# Nanobody design against a pyridoxamine 5'-phosphate oxidase-like protein

The surface covered by this nanobody is made up of a helix, neighbouring strands and their adjoining loops on a pyridoxamine 5'-phosphate oxidase-like protein from Streptosporangiales. All structures and binding outcomes here come from prediction, and none has been measured.

Target sequence: MKAEKDDPRSISREQSLALAASVPIGRVVYTDQALPAVIPMNFVLDGDEVVIHIESGSTLAAAIPNAVVAFQVDDFDSDTTTGWTVTITGQARLVDGGEERTRLARLPLRPWVPTKNGRFIRIPARHVAGHRLGPARTDTLDEVVAQGQMP

Starting nanobody: EVQLVESGGGLVQPGGSLRLSCAASGRILRSTTMAWYRQAPGKGRELVAGIIGGTTINYADSVKGRFTISRDNAKNTLYLQMNSLRPEDTAVYYCAATNDVDVSVSSPNEDDYDYWGQGTLVTVSS

Predicted complex (target, then binder):
């Protein structure tokens, strides 16, 4: 597989997953009857897979198993004007039970509404795209030098 | 503006334990790397452990299984629990941090870190 040309704002797969694991909430992006839909969710990153816990019988539970979805995560600090965004794309799979369900139940997922009948969905990180947000330190220095001033 | 202050160093016998703390002041993003480095007398600084957020962690091979890094983002504090200490763990231990989201937990390059503490001495001897 050929590597894409490095974008100075792009973040490697490994670092992107590490950043995504550092926050508790992202968004499932999926197709619902040919229309885009976005739902915020608590999640954890279990290895290279997004794990979410959704209510059985929900519209989301009907729409996403076996579908290709995206899961988007970000964090931005407006005071420092720095942050990042990560999009994880993969085929969502329902966890059927057994030992895997038991192990996932121990993960620190904190759903907004506790449910006794929830289902776990795994989204393998087939594709990961990460980007930094805001100016880099070198970009700031380059702007100062181009203006003929030092700060 | 960011200041890092280590504490918890001291003298301990081989096989003993210590817990280091690093209190950070100023703005450190919770999603960026913090790390412990150490420097033995007459040697260069070496990475001991790194952490992003509270969950993505790397350890130097020499400390795996004996040391545990953790981070309390609410208190802006980094910890290193050191167990089964050996004489070769004797060093000044430094806390390091960056606000560059591209710095990996496994980066060996100390120039990637913008902020450094003054260090805390750990001595392991009989």
């Amino acid at each position: 597989m050929k590597a894409e040309k490095d974008d100075p704002r792009s973040i490697s797969r490994e670092q992107s997953l590490a950043l995504a694991a550092s926050v508790p909430i992202g968004r499932v992006v999926y197709t619902d009857q040919a229309l885009p839909a976005v739902i915020p969710m608590n999640f954890v990153l279990d290895g290279d897979e997004v794990v979410i816990h959704i209510e059985s019988g929900s519209t989301l539970a009907a729409a996403i198993p076996n579908a290709v979805v995206a899961f988007q995560v970000d964090d931005f600090d407006s005071d420092t004007t720095t942050g990042w965004t990560v999009t994880i794309t993969g085929q969502a799979r329902l966890v059927d039970g057994g030992e895997e369900r038991t192990r996932l139940a121990r993960l620190p997922l904190r759903p907004w509404v506790p449910t006794k009948n929830g289902r776990f969905i795994r989204i393998p990180a087939r594709h990961v795209a990460g980007h930094r947000l805001g100016p880099a330190r070198t970009d700031t220095l380059d702007e100062v030098v181009a203006q003929g001033q030092m700060p | 503006e960011v200041q890092l202050v280590e504490s918890g160093g001291g003298l301990v016998q081989p096989g003993g334990s210590l817990r280091l703390s690093c209190a950070a002041s100023g703005r450190i993003l919770r999603s960026t790397t913090m790390a412990w480095y150490r420097q033995a007398p007459g040697k260069g600084r070496e990475l001991v452990a790194g952490i992003i957020g509270g969950t993505t962690i790397n350890y130097a091979d020499s400390v795996k299984g004996r040391f545990t890094i953790s981070r309390d983002n609410a208190k802006n504090t980094l910890y290193l629990q050191m167990n089964s200490l050996r004489p070769e763990d004797t060093a000044v231990y430094y806390c390091a941090a960056t606000n560059d989201v591209d710095v990996s937990v496994s980066s060996p390059n100390e120039d990637d870190y913008d902020y450094w503490g003054q260090g805390t001495l750990v001595t392991v001897s009989s």

Residues are numbered sequentially along each chain, not by an antibody scheme. Each mutant is compared with the running best, which at first is the starting nanobody.

Mutant 1. Swapped into the running best, Val103 to Ala and Ser104 to Gly are together predicted to impair binding. In the binder's CDR3, Val103 makes a backbone hydrogen bond to target Gln15, which Ser104 only grazes. The mutant cannot be placed reliably on the target. Alanine could make the same bond, so the cost may come from a looser loop, though neither swap is tested alone.

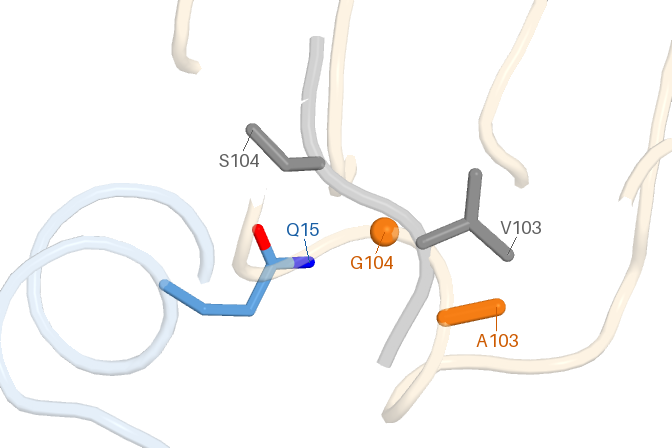
Val103 to Ala and Ser104 to Gly are laid onto the earlier pose near target Gln15, with old side chains gray, new ones orange and target residues blue. Here and below, any dashes link polar atoms that lie close in one sampled model; the text counts only contacts that most of the models share.

Mutant 2. Once Tyr113 to Trp is in the sequence, affinity is expected to be lower. This CDR3 tyrosine has no lasting contact with the target, yet the larger ring leaves the binder's position uncertain. The contacts do not explain the loss.

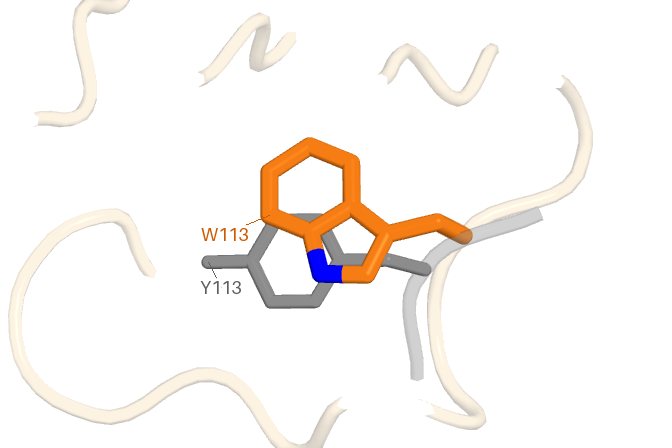
Tyr113 to Trp is shown, with no target residue near enough to draw.

Mutant 3. For Ile52 to Ser, the prediction is much weaker affinity. Ile52, in CDR2, rests against Ala18 on the target helix, and with serine no dependable binding arrangement emerges. A small polar side chain probably cannot cover this nonpolar spot.

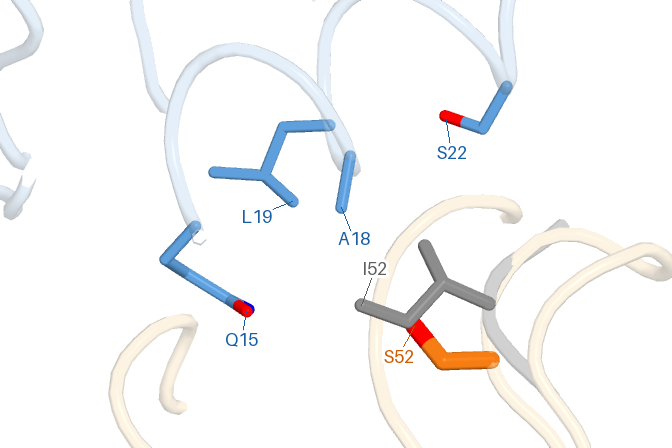
Ile52 to Ser is shown with target Gln15, Ala18, Leu19 and Ser22.

Mutant 4. Introduced into the running best, Val101 to Pro boosts predicted binding. This CDR3 valine lies against target Leu19, Trp84 and Arg132 and makes a backbone hydrogen bond to Gln15. Proline keeps all of that and also reaches target Ile11. In CDR1, Leu29 gains packing against target Phe76, and Ser31 against target Asp75. The ring plausibly fits this largely nonpolar patch better while stiffening the loop. Pro101 is carried forward.

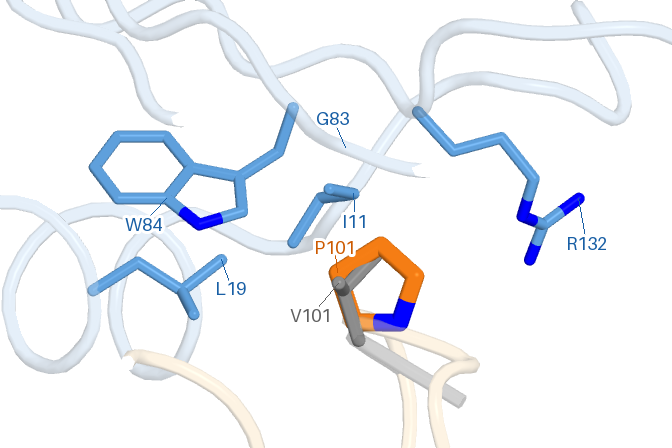
Val101 to Pro is shown among target Ile11, Leu19, Trp84 and Arg132.

Mutant 5. With Pro101 to Val and Asp111 to Asn in the sequence, computed affinity is lower. Valine gives up target Ile11, while binder Leu29 loses its packing against target Asp75 and Phe76, and binder Ser31 its packing against Asp75. Position 111, also in CDR3, holds no stable contact in either form. Undoing the proline is the likely cause, although a contribution from Asn111 cannot be excluded.

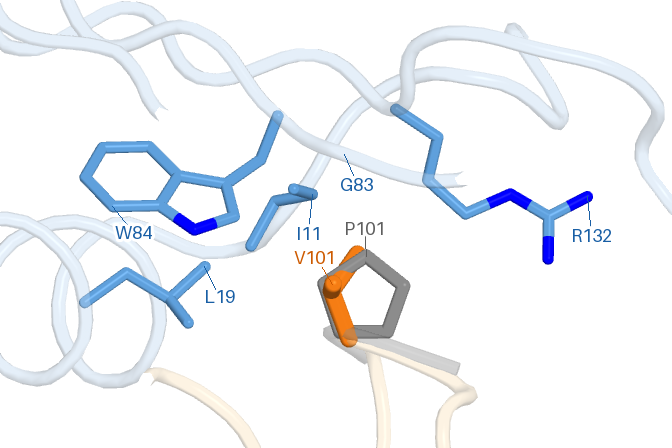
Pro101 to Val is shown among target Ile11, Leu19, Trp84 and Arg132.

Mutant 6. Ile52 to Leu leaves predicted affinity about as it is. Leucine keeps the contact with target Ala18 and extends to Leu19, with no clear benefit from the added reach. The helix seems to accept either shape of nonpolar side chain. The running best retains Ile52.

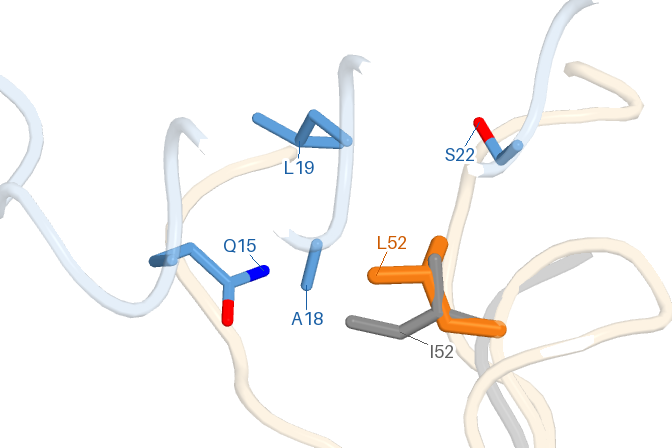
Ile52 to Leu is shown with target Gln15, Ala18, Leu19 and Ser22.

Mutant 7. Swapped into the running best, Ile52 to Gln is predicted to impair binding severely. Where isoleucine meets target Ala18, glutamine gives no trustworthy placement of the binder. It is much longer than serine and also fares badly, which suggests that this position needs nonpolar character as well as size.

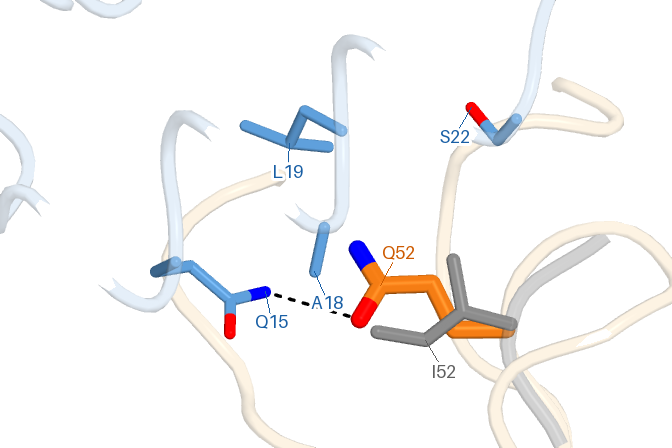
Ile52 to Gln is shown with target Gln15, Ala18, Leu19 and Ser22.

Mutant 8. Once Arg27 to Glu and Thr55 to His are in place, affinity is expected to be far lower. Arg27 in CDR1 lies against Asp79 on a target loop, while Thr55 in CDR2 only brushes target Ala21. The mutant has no well-defined docking position. Repulsion between glutamate and the acidic loop is a reasonable explanation, but the bulkier histidine may also matter.

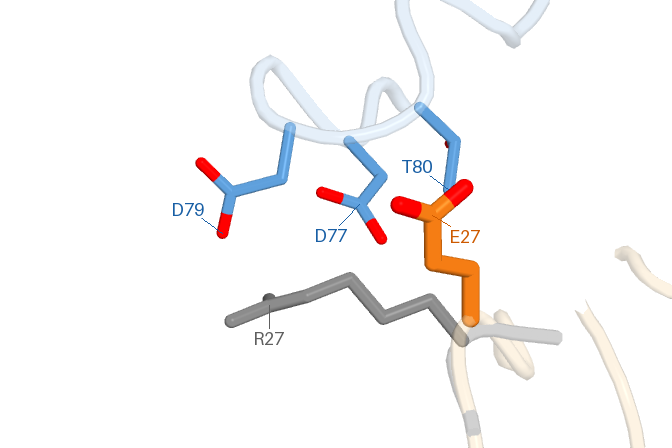
Arg27 to Glu is laid onto the earlier pose beside target Asp77, Asp79 and Thr80.

Mutant 9. Leu29 to Ile weakens modelled affinity. In CDR1, leucine contacts target Asp75 and Phe76, whereas isoleucine contacts Asp75 and Asp77. Binder Ile52 also loses its packing against target Ala18. The swap leaves a nonpolar side chain between acidic residues whose charge it cannot offset, which may account for the decline.

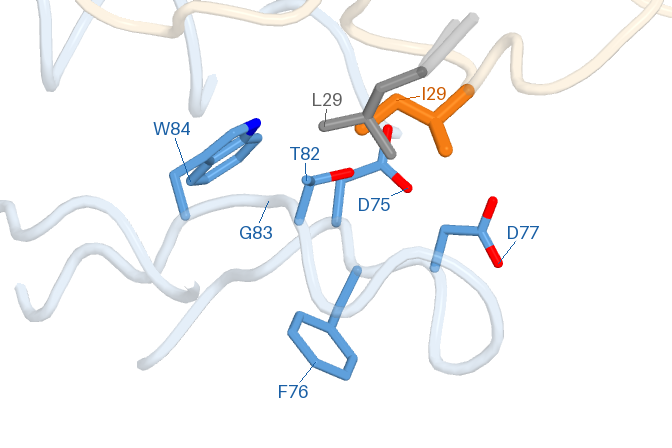
Leu29 to Ile is shown near target Asp75, Phe76 and Asp77.

Mutant 10. Made together in the running best, Ile52 to Asp and Pro101 to Leu sharply impair predicted binding. The original residues cover target Ala18 and the patch around target Leu19 and Trp84, and without them the binder's placement becomes unreliable. A charge at 52 fits the poor showing of polar residues there, and leucine may crowd the patch, but the effects cannot be separated.

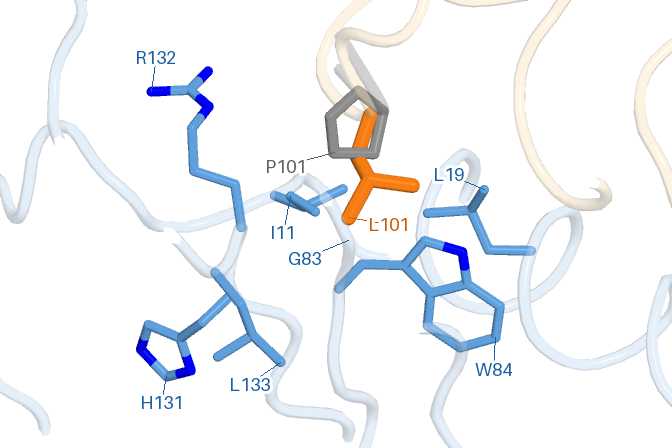
Pro101 to Leu is laid onto the earlier pose among target Ile11, Leu19, Trp84 and Arg132.

Mutant 11. Once Leu29 to Arg and Tyr113 to Trp are in the sequence, predicted affinity is higher. Arginine keeps leucine's packing against target Asp75, adds a salt bridge to it, and trades target Phe76 for Asp77. Position 113 still makes no persistent contact, and binder Ile52 loosens from target Ala18. Charge pairing with the acidic strand is the likelier source of the gain, although Arg29 is not tested alone. Both swaps are carried forward.

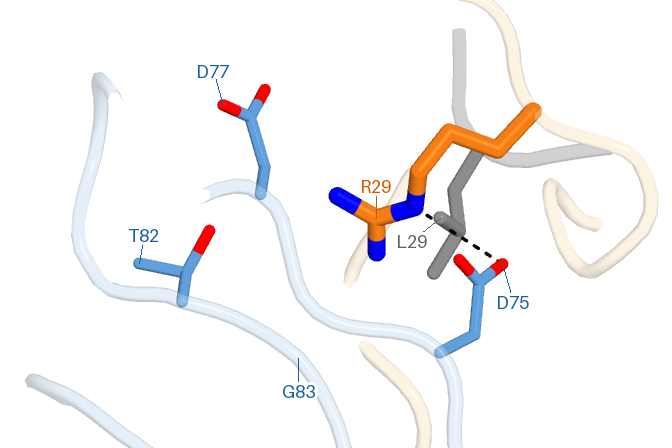
Leu29 to Arg is shown near target Asp75 and Asp77, with the old binder laid onto the new pose.

Mutant 12. Ile52 to Leu improves predicted affinity. In the running best, isoleucine only skims target Gln15, Ala18 and Ser22, whereas leucine settles against Ala18, Leu19 and Ser22. The same swap is neutral in mutant 6, where the isoleucine it replaces already sits against Ala18, so its value here appears to lie in restoring contact with the helix. Leu52 is carried forward.

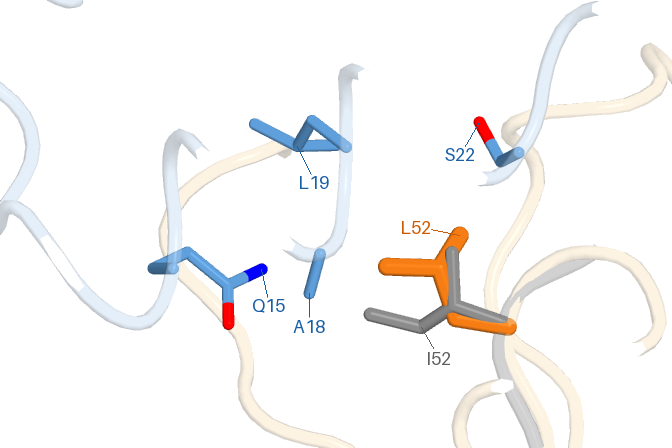
Ile52 to Leu is shown beside target Gln15, Ala18, Leu19 and Ser22.

Mutant 13. Swapped into the running best, Ser104 to Ala and Trp113 to Tyr do not appreciably alter computed binding. Position 104 stays in glancing contact with target Gln15, and neither ring at 113 engages the target consistently. Binder Arg29 gains a hydrogen bond to the backbone of target Phe76, without net benefit. The result suggests that Trp113 is dispensable, but neither swap is kept.

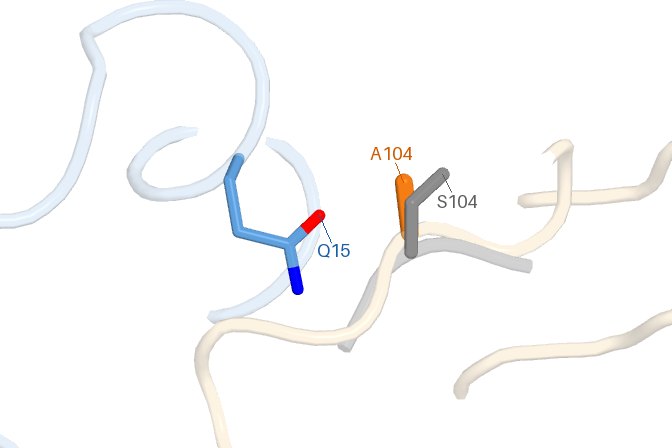
Ser104 to Ala is shown beside target Gln15.

Mutant 14. With Ser104 to Pro and Trp113 to Tyr in place, affinity is expected to be lower. Contacts at both positions are unchanged, and binder Asp100 even gains a salt bridge to target Arg132, so the contacts offer no explanation. This design differs from mutant 13 only at 104, which points to the proline, perhaps through an awkward constraint on the CDR3 backbone.

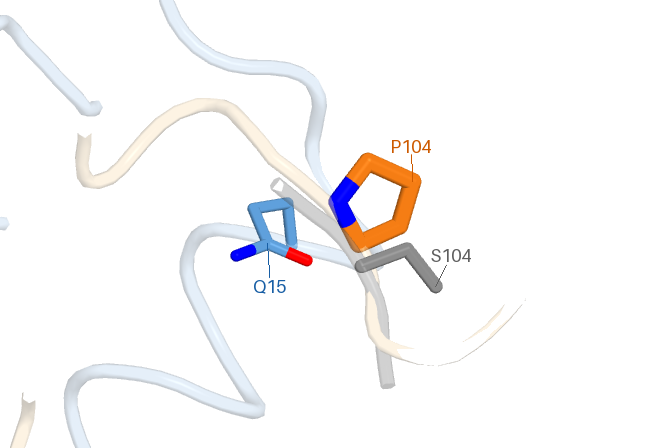
Ser104 to Pro is shown beside target Gln15.

Mutant 15. For Ser31 to Lys with Pro101 to Gly, the prediction is greatly weakened affinity. Ser31 in CDR1 fits against target Asp75 and Trp84 and hydrogen bonds to both, while Pro101 covers target Ile11, Leu19, Trp84 and Arg132. The mutant yields no convincing complex. Lysine may be too long for the serine's place, and glycine offers neither packing nor rigidity, so either or both could be responsible.

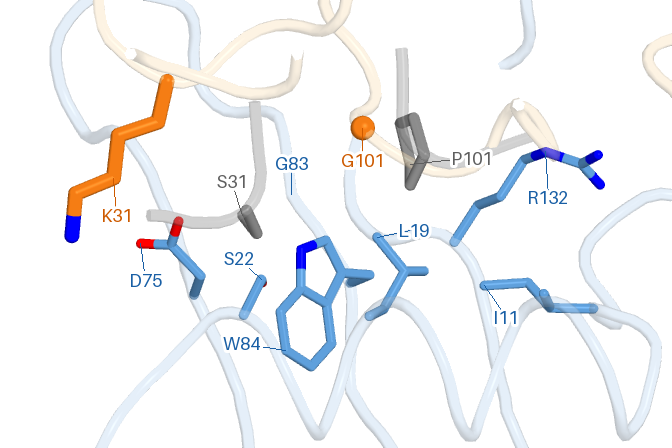
Ser31 to Lys and Pro101 to Gly are shown with target Ile11, Leu19, Asp75, Trp84 and Arg132.

Mutant 16. Introduced into the running best, Arg29 to Phe and Arg30 to Pro are predicted to impair binding heavily. Phenylalanine lies against target Asp77, and the salt bridge to Asp75 is gone. Position 30 makes only light contact around target Ser22, Val23 and Asp75 in either form. Removing positive charge beside an acidic surface probably hurts, and proline may also distort CDR1.

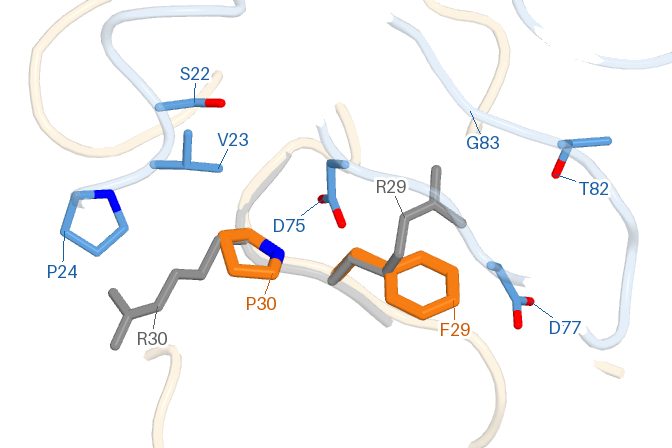
Arg29 to Phe and Arg30 to Pro are shown with target Ser22, Val23, Pro24, Asp75 and Asp77.

The best design overall is mutant 12, which carries Leu29 to Arg, Ile52 to Leu, Val101 to Pro and Tyr113 to Trp. It is predicted to bind far better than the starting nanobody, with moderate confidence in the modelled interface.

Final sequence: EVQLVESGGGLVQPGGSLRLSCAASGRIRRSTTMAWYRQAPGKGRELVAGILGGTTINYADSVKGRFTISRDNAKNTLYLQMNSLRPEDTAVYYCAATNDPDVSVSSPNEDDWDYWGQGTLVTVSS

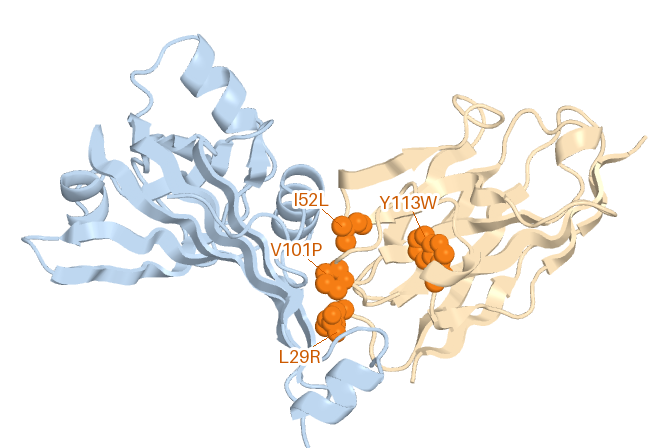
The whole final complex has the target in pale blue and the binder in pale orange, with side chains that differ from the start as orange spheres.

On the acidic side of this site, the predictions favor a positively charged CDR1. Binder Arg27 forms salt bridges with target Asp77 and Asp79, Arg29 pairs with target Asp75, and the small, polar Ser31 hydrogen bonds to target Asp75 and Trp84. Against the helix they favor an aliphatic residue at binder position 52, leucine in the final setting, with Thr56 helping to cover target Ala18.

In CDR3, they favor proline at 101 against target Ile11, Leu19, Trp84 and Arg132, with backbone hydrogen bonds from positions 101 and 103 to target Gln15. The final model also has target Arg137 held by salt bridges from binder Asp100 and Asp114 and by backbone hydrogen bonds from Asp111 and Asp112, although no mutant isolates their value.

The predictions argue against polar residues at binder position 52, isoleucine at 29 and proline at 104. With less certainty, because these swaps come in pairs, they also disfavor removing or reversing the positive charge of CDR1, placing lysine at 31, putting glycine or leucine at 101, and trimming 103 and 104 together.